The target was the DUF1934 domain-containing protein from Mycoplasma tauri.

Target sequence: MKIIFKSLVKQPNVEDTHVNIEVQANCETFVDDKLNEWKIFTFKESENDIAVRFEISTNKLRIYRDNASLIFELGVKNHNSTIDTSSKTFIPITTLLKSIDFEKNKANYELYIQNKESNSEVLISECFVELEIKK

Starting minibinder sequence: NEIEEIEKKFKEYFKEKGNEEFIDDVEAIIEALIKKGVSEEKIKKIYDDAKKDGETEEQVLARFIILLLYQ

Backbone model:
């Protein structure tokens, strides 16, 4: 199927980054062992040719890219996300899913660097994503 | 070289703050950026621009992370 991948990335003191591209995607649905429905979109971002796996439910989001595994849970700071630097083990990232729309494949989230020795955090970005299905 | 000077500034900053765990992370992220074809000049420009804006080394590290994710 064809989708329009839309992304808005907001960073402190930097101009917003917009992506709006039409890509060929595969979409699968499944029901997990707790009866939650999931949609799984797989596609390549044509600008950078990176393979993306986007998994969405009513209250959870998972985004897998070649260098990142981003795990989100609505309203919860989640500490299970990582960035793979190929030369080191994974660098941990903290996520916060602020809103999610399962029917429209939309989400708004934040990414943070977490200091393990303290409770301090540094905002990396706020992101808005949407996968619009074309007919 | 310029990358070694930037890494040294990150090391000095994180040692003073007591956040030495980020030193290895900074080195790994910069190496990954170079490996993906980001020029050393671009890395230096990002660092210099951020510092002119009064950003901390943590905030610069955040800029490098975003560049790595969407490179």
């Amino acid at each position: 199927m064809k989708i329009i991948f839309k992304s808005l990335v907001k960073q402190p003191n930097v101009e917003d980054t917009h992506v709006n591209i039409e890509v060929q995607a595969n979409c699968e649905t499944f029901v997990d062992d707790k009866l939650n429905e999931w949609k799984i979109f797989t596609f390549k971002e044509s600008e950078n040719d990176i393979a993306v796996r986007f998994e969405i439910s009513t209250n959870k989001l998972r985004i897998y890219r070649d260098n990142a595994s981003l795990i989100f849970e609505l309203g919860v700071k989640n500490h299970n996300s990582t960035i793979d630097t190929s030369s080191k083990t994974f660098i941990p990232i903290t996520t916060l899913l602020k809103s999610i729309d399962f029917e429209k494949n939309k989400a708004n989230y934040e990414l943070y660097i977490q200091n393990k020795e303290s409770n301090s955090e540094v905002l990396i970005s706020e992101c808005f994503v949407e996968l619009e299905i074309k007919k | 070289n310029e990358i070694e000077e930037i890494e040294k500034k990150f090391k000095e900053y994180f040692k003073e703050k007591g956040n030495e765990e980020f030193i290895d992370d900074v080195e790994a992220i910069i190496e990954a950026l170079i490996k993906k074809g980001v020029s050393e000049e671009k890395i230096k420009k990002i660092y210099d621009d951020a510092k002119k804006d009064g950003e901390t080394e943590e905030q610069v590290l955040a800029r490098f992370i975003i560049l790595l994710l969407y490179q």

All structures and binding outcomes described here were computed, not measured.

## Mutant 1: F22L and L68P

F22L with L68P was likely a large setback. In the parent sequence, F22 in helix 2 lay against target I113, Q114 and N115, while L68 in helix 4 touched target I83 and hydrogen-bonded through its backbone to N67. The mutant could not be placed reliably, perhaps because proline disrupts helices.

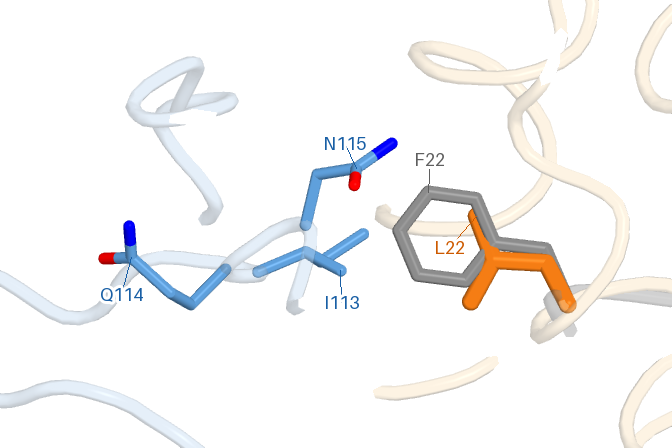
F22L near target I113, Q114 and N115, with the mutant overlaid on the earlier pose (old side chain gray, new orange, target residues blue). Each close-up shows one of several predicted models, with close polar atoms joined by dashes; only those that persist from model to model count as bonds in the text.

## Mutant 2: A62W and Q71T

A62W with Q71T was flagged as probably binding more loosely than the parent sequence. In helix 4, tryptophan extended alanine's contact with target I124 to I113 and V122, and terminal T71 gained a backbone hydrogen bond to target R65. However, the binder shifted, and its N19 and F22 lost target N115, suggesting that the large ring was awkward to accommodate.

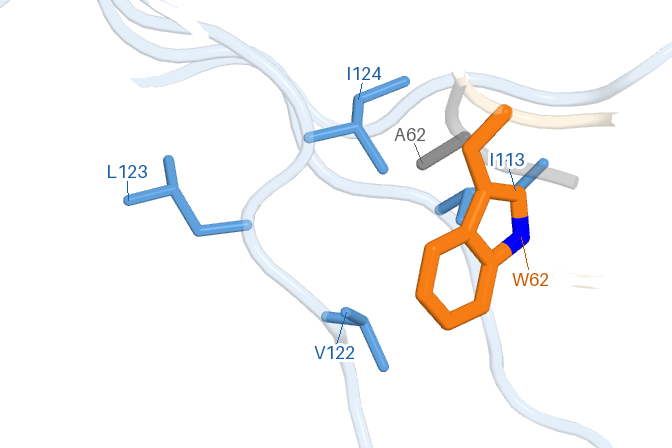
A62W with target I113, V122, L123 and I124.

## Mutant 3: E55L and R63M

Introducing E55L and R63M gave looser predicted binding. Loop residue 55 exchanged a hydrogen bond to target N13 for simple packing, while position 63 in helix 4, previously marginal, settled against target V14. Nonpolar side chains may have suited this largely polar target loop poorly.

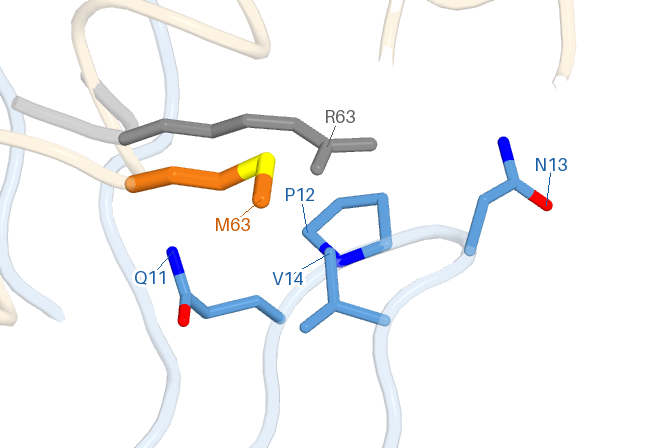
R63M with target Q11, P12, N13 and V14.

## Mutant 4: L61Y and I66H

The L61Y/I66H mutant was computationally classified as strongly affinity-enhancing and became the parent sequence. In helix 4, Y61 retained leucine's contact with target I113. I66 had only packed against target Q11, I124 and S125, whereas H66 hydrogen-bonded to Q11 and S125 and touched V9. Satisfying these polar groups plausibly helped, although neither mutation was tested alone.

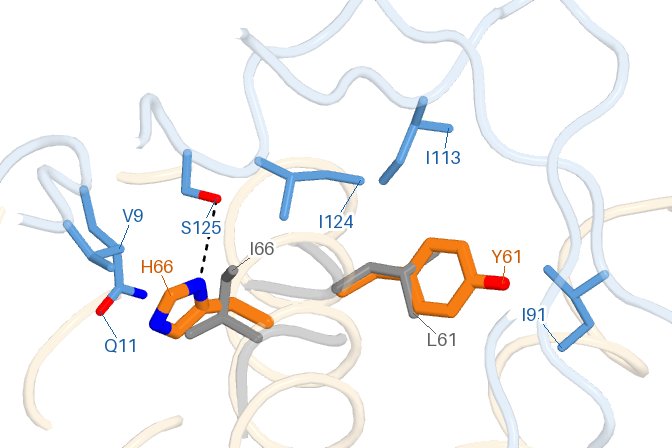
I66H and L61Y with target V9, Q11, I91, I113, I124 and S125.

## Mutant 5: H66Y and L69R

The H66Y/L69R variant was predicted to lose much affinity. In helix 4, tyrosine packed against target Q11 and S125 but lacked histidine's hydrogen bonds to them. R69 kept leucine's contacts and reached target L70, placing a charge beside hydrophobic I83. Either change could have been costly.

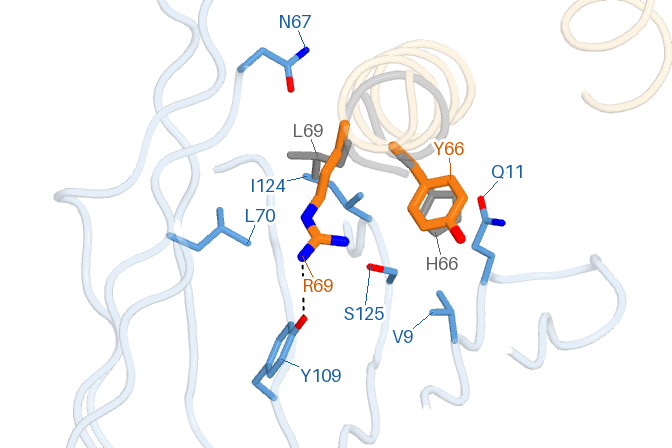
L69R and H66Y with target V9, Q11, N67, L70, Y109, I124 and S125.

## Mutant 6: K35E and I65V

As a variant of the parent sequence, K35E/I65V was a stronger predicted binder and was carried forward. In helix 2, E35 hydrogen-bonded to target S86, where lysine had made no lasting contact. In helix 4, the smaller V65 kept target I113 and I124 but released I93. Binder D25 also gained a salt bridge to target K88, and I29 reached target I83, suggesting better seating of helix 2.

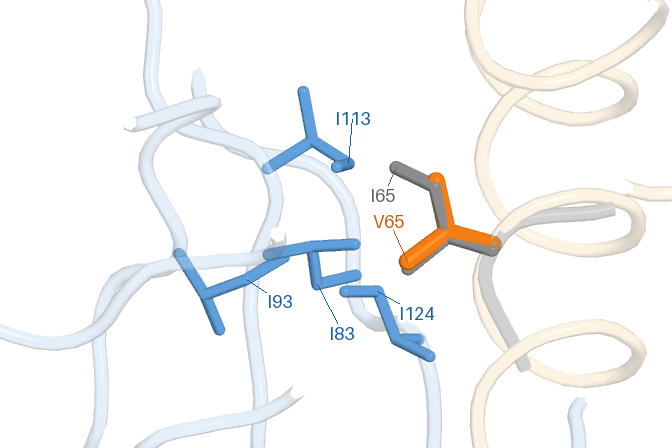
I65V with target I83, I93, I113 and I124.

## Mutant 7: N19Q and L69F

N19Q with L69F was likely a major setback. Loop residue 19 kept its hydrogen bond to target N115. F69 added packing against target R65, A68 and L70, but helix 2 lost its links to target K88, I83 and S87. The bulkier ring may have unsettled the neighbouring interface.

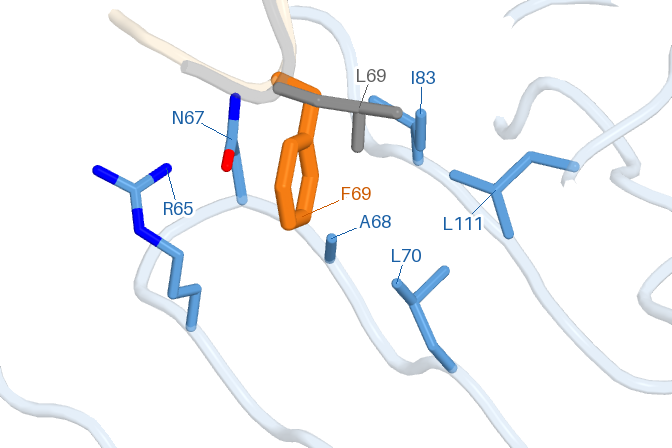
L69F with target R65, N67, A68, L70, I83 and L111.

## Mutant 8: D25T and E35Q

D25T with E35Q was flagged as probably indistinguishable from the parent sequence, which was retained. In helix 2, T25 gave up the salt bridge to target K88 but packed against T89 as well as I91. Q35 preserved the hydrogen bond to target S86. Neither negative charge therefore appeared essential.

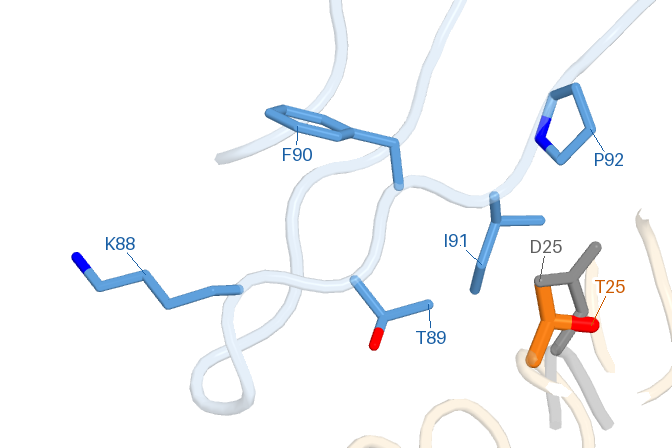
D25T with target K88, T89, F90, I91 and P92.

## Mutant 9: N19G and K51I

Introducing N19G and K51I gave tighter predicted binding, and both entered the parent sequence. Loop residue 19 traded its hydrogen bond to target N115 for a backbone bond to E117, while binder G18 and E58 engaged N115. Glycine's flexibility may have allowed this arrangement. Position 51 in helix 3 made no persistent target contact before or after, leaving its contribution unclear.

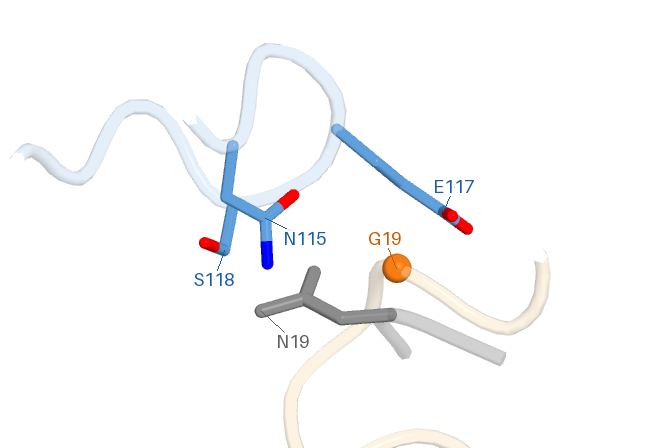
N19G with target N115, E117 and S118.

## Mutant 10: F22R and Q71N

The F22R/Q71N mutant was computationally classified as affinity-reducing. In helix 2, arginine hydrogen-bonded to the backbone of target Q114 but gave up phenylalanine's packing against I113 and N115. The shorter terminal N71 lost the backbone bond to target R65. The new polar contact apparently did not offset these losses.

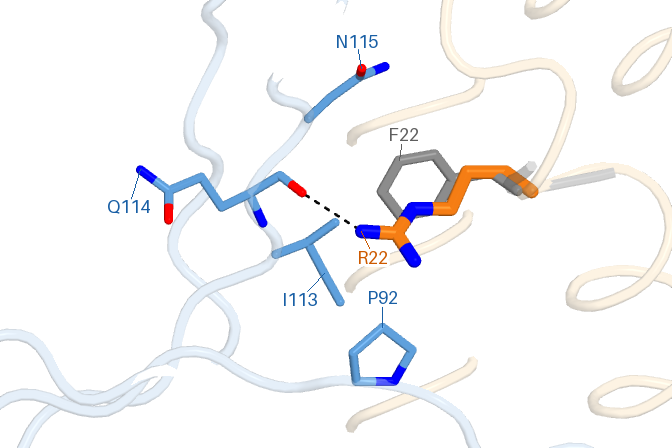
F22R with target P92, I113, Q114 and N115.

## Mutant 11: F14M and Q59E

The F14M/Q59E variant was predicted to lose affinity. Position 14 in helix 1 still only grazed target N115, and position 59 in helix 4 still lay against target V122. Binder L68 gained contact with target I83 as I29 lost it, but these small changes did not explain the result.

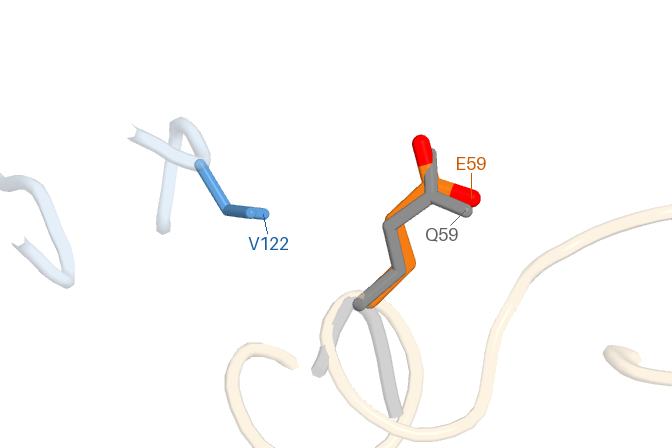
Q59E with target V122.

## Mutant 12: G18R and Y70R

Relative to the parent sequence, G18R/Y70R was a much weaker predicted binder. Loop residue 18 lost its backbone hydrogen bond to target N115, and position 70 in helix 4 lost its packing against target V9. Neither arginine made a firm replacement contact, suggesting that long, charged side chains fitted these sites poorly.

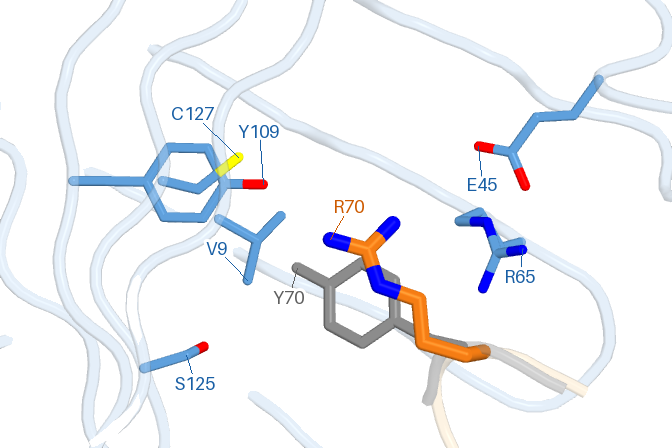
Y70R with target V9, E45, R65, Y109, S125 and C127.

## Mutant 13: A62E and L69K

A62E with L69K was likely a severe setback. In helix 4, A62 had rested on target V122 and I124, and L69 on target I83 and I93. No dependable complex emerged for the mutant, consistent with the cost of burying charges against hydrophobic strands.

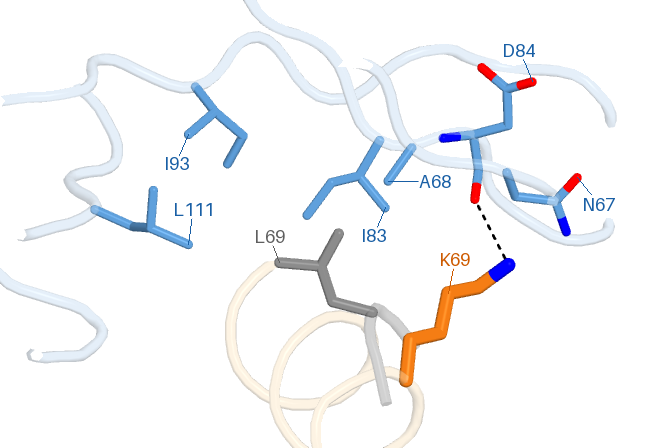
L69K with target N67, A68, I83, D84, I93 and L111.

## Mutant 14: E55N and E58N

E55N with E58N was flagged as probably binding far more loosely than the parent sequence. Loop residue 55, previously marginal, gained a hydrogen bond to target N13. In helix 4, N58 lost glutamate's bonds to target N115 and S120 and its packing against V122, perhaps for lack of reach. The backbone bonds from binder G18 and G19 also disappeared.

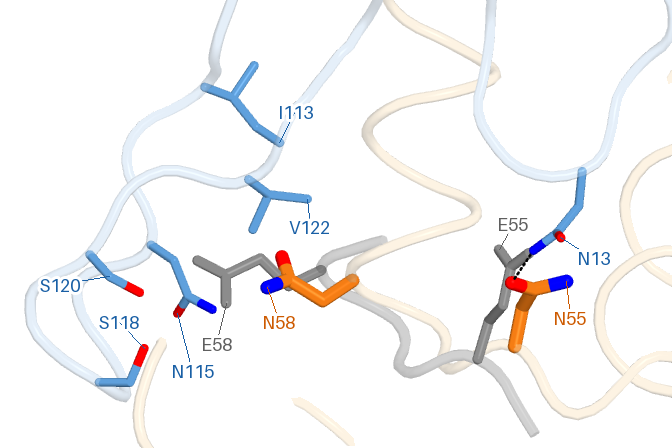
E58N and E55N with target N13, I113, N115, S118, S120 and V122.

## Mutant 15: I29F and E35D

Introducing I29F and E35D gave looser predicted binding. In helix 2, F29 kept target I91 but lost I83, while D35 still hydrogen-bonded to target S86. Binder D25 and E31 lost their links to target K88 and S87, so the larger ring or the shorter acid may have disturbed this helix's fit.

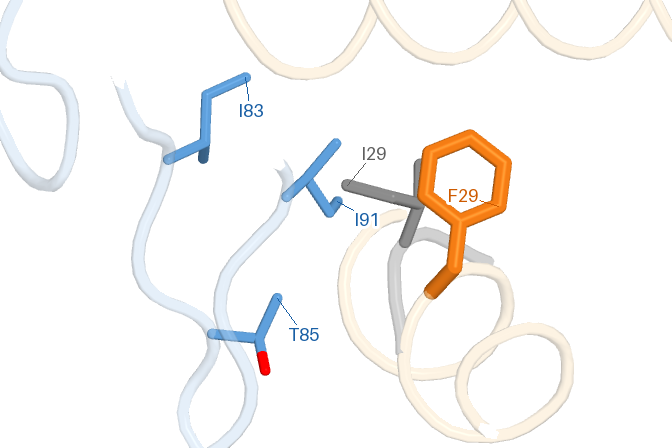
I29F with target I83, T85 and I91.

## Mutant 16: G19N and I29Q

The G19N/I29Q mutant was computationally classified as strongly affinity-reducing. The restored loop asparagine touched target E117 without glycine's backbone bond, and binder G18 lost its bond to target N115. Q29 in helix 2 kept target I91 but lost I83, its polar amide presumably a poor match for these isoleucines.

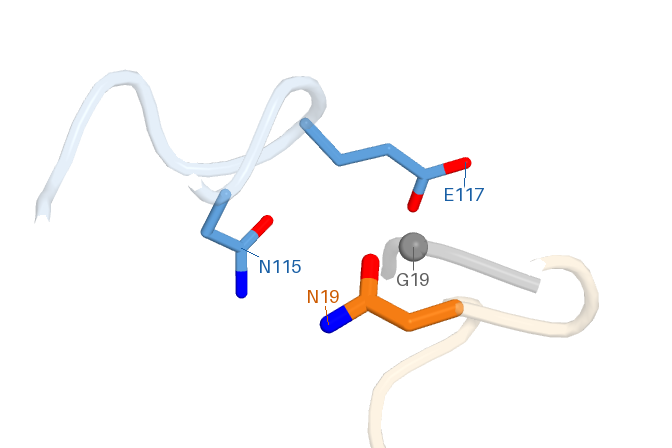
G19N with target N115 and E117.

## Mutant 17: A62L and L68K

The A62L/L68K variant was predicted to lose much affinity. In helix 4, A62 had sat against target V122 and I124, while L68 only brushed target N67, I83 and T85. The mutant's position on the target was uncertain. Crowding at 62 was one possible cause, and the new charge at 68 another.

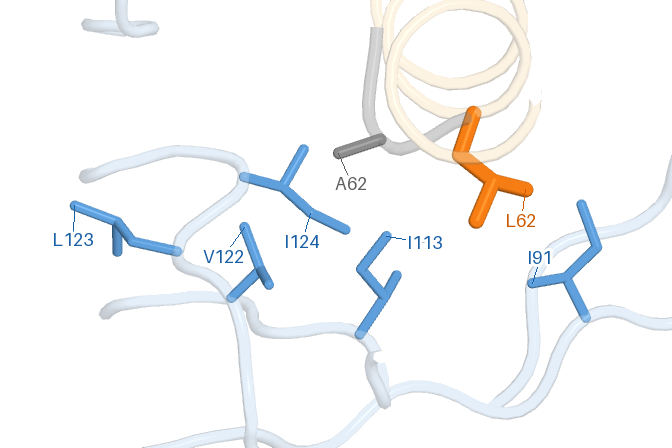
A62L with target I91, I113, V122, L123 and I124.

## Mutant 18: G18S and V65L

Relative to the parent sequence, G18S/V65L was a weaker predicted binder. Loop residue 18 lost its backbone bond to target N115, and neighbouring G19 lost its bond to target E117. In helix 4, L65 kept target I124 but exchanged I93 for I91. Both sites may have favored the smaller residue.

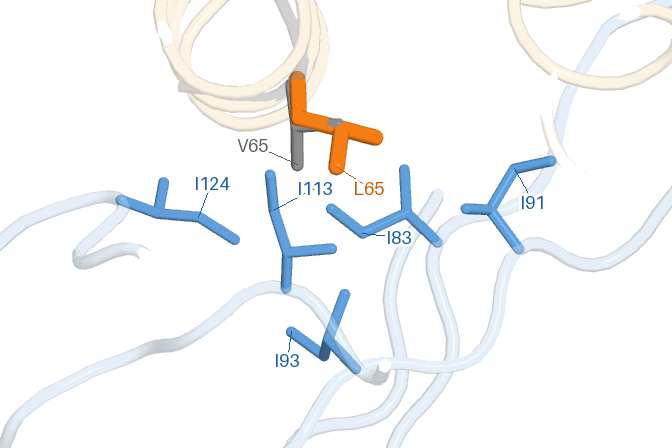
V65L with target I83, I91, I93, I113 and I124.

## Final design and target preferences

The best design was mutant 9, which carried N19G, K35E, K51I, L61Y, I65V and I66H. It had a confidently modelled interface and far better predicted binding than the starting design.

Final sequence: NEIEEIEKKFKEYFKEKGGEEFIDDVEAIIEALIEKGVSEEKIKKIYDDAIKDGETEEQVYARFVHLLLYQ

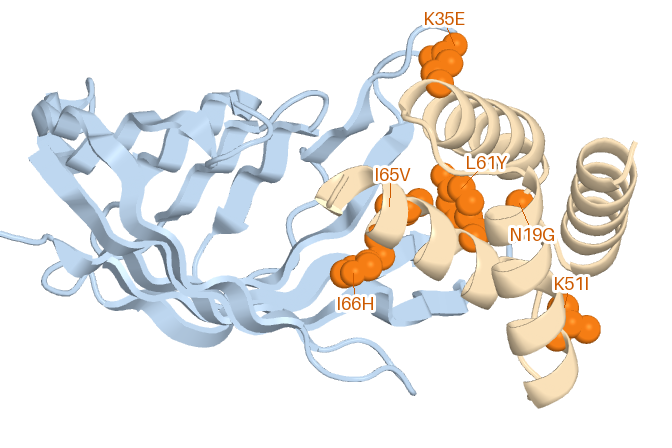
The final complex, with the target pale blue, the binder pale orange and side chains differing from the start as orange spheres.

Because mutations came in pairs, preferences at single positions remained inferences. The predictions favored closely fitted hydrophobic side chains on helices 2 and 4 against the target's strands: F22 and Y61 on target I113, I29 on I83 and I91, a small A62 on V122 and I124, V65 on I93 and I124, L69 on I83 and I93, and Y70 on V9.

Around this core, they favored hydrogen-bonding side chains: H66 for target Q11 and S125, E58 for target N115 and S120, and glutamate or glutamine at 35 for target S86. Glycines at 18 and 19 appeared to let the binder's backbone engage target N115 and E117.

The predictions disfavored mutants with extra bulk or charge at 62 or 69, an aromatic or polar residue at 29, arginine at 22 or 70, proline or lysine at 68, or any tested replacement of the loop glycines. Added contacts seemed of little value when they came at the expense of the existing fit.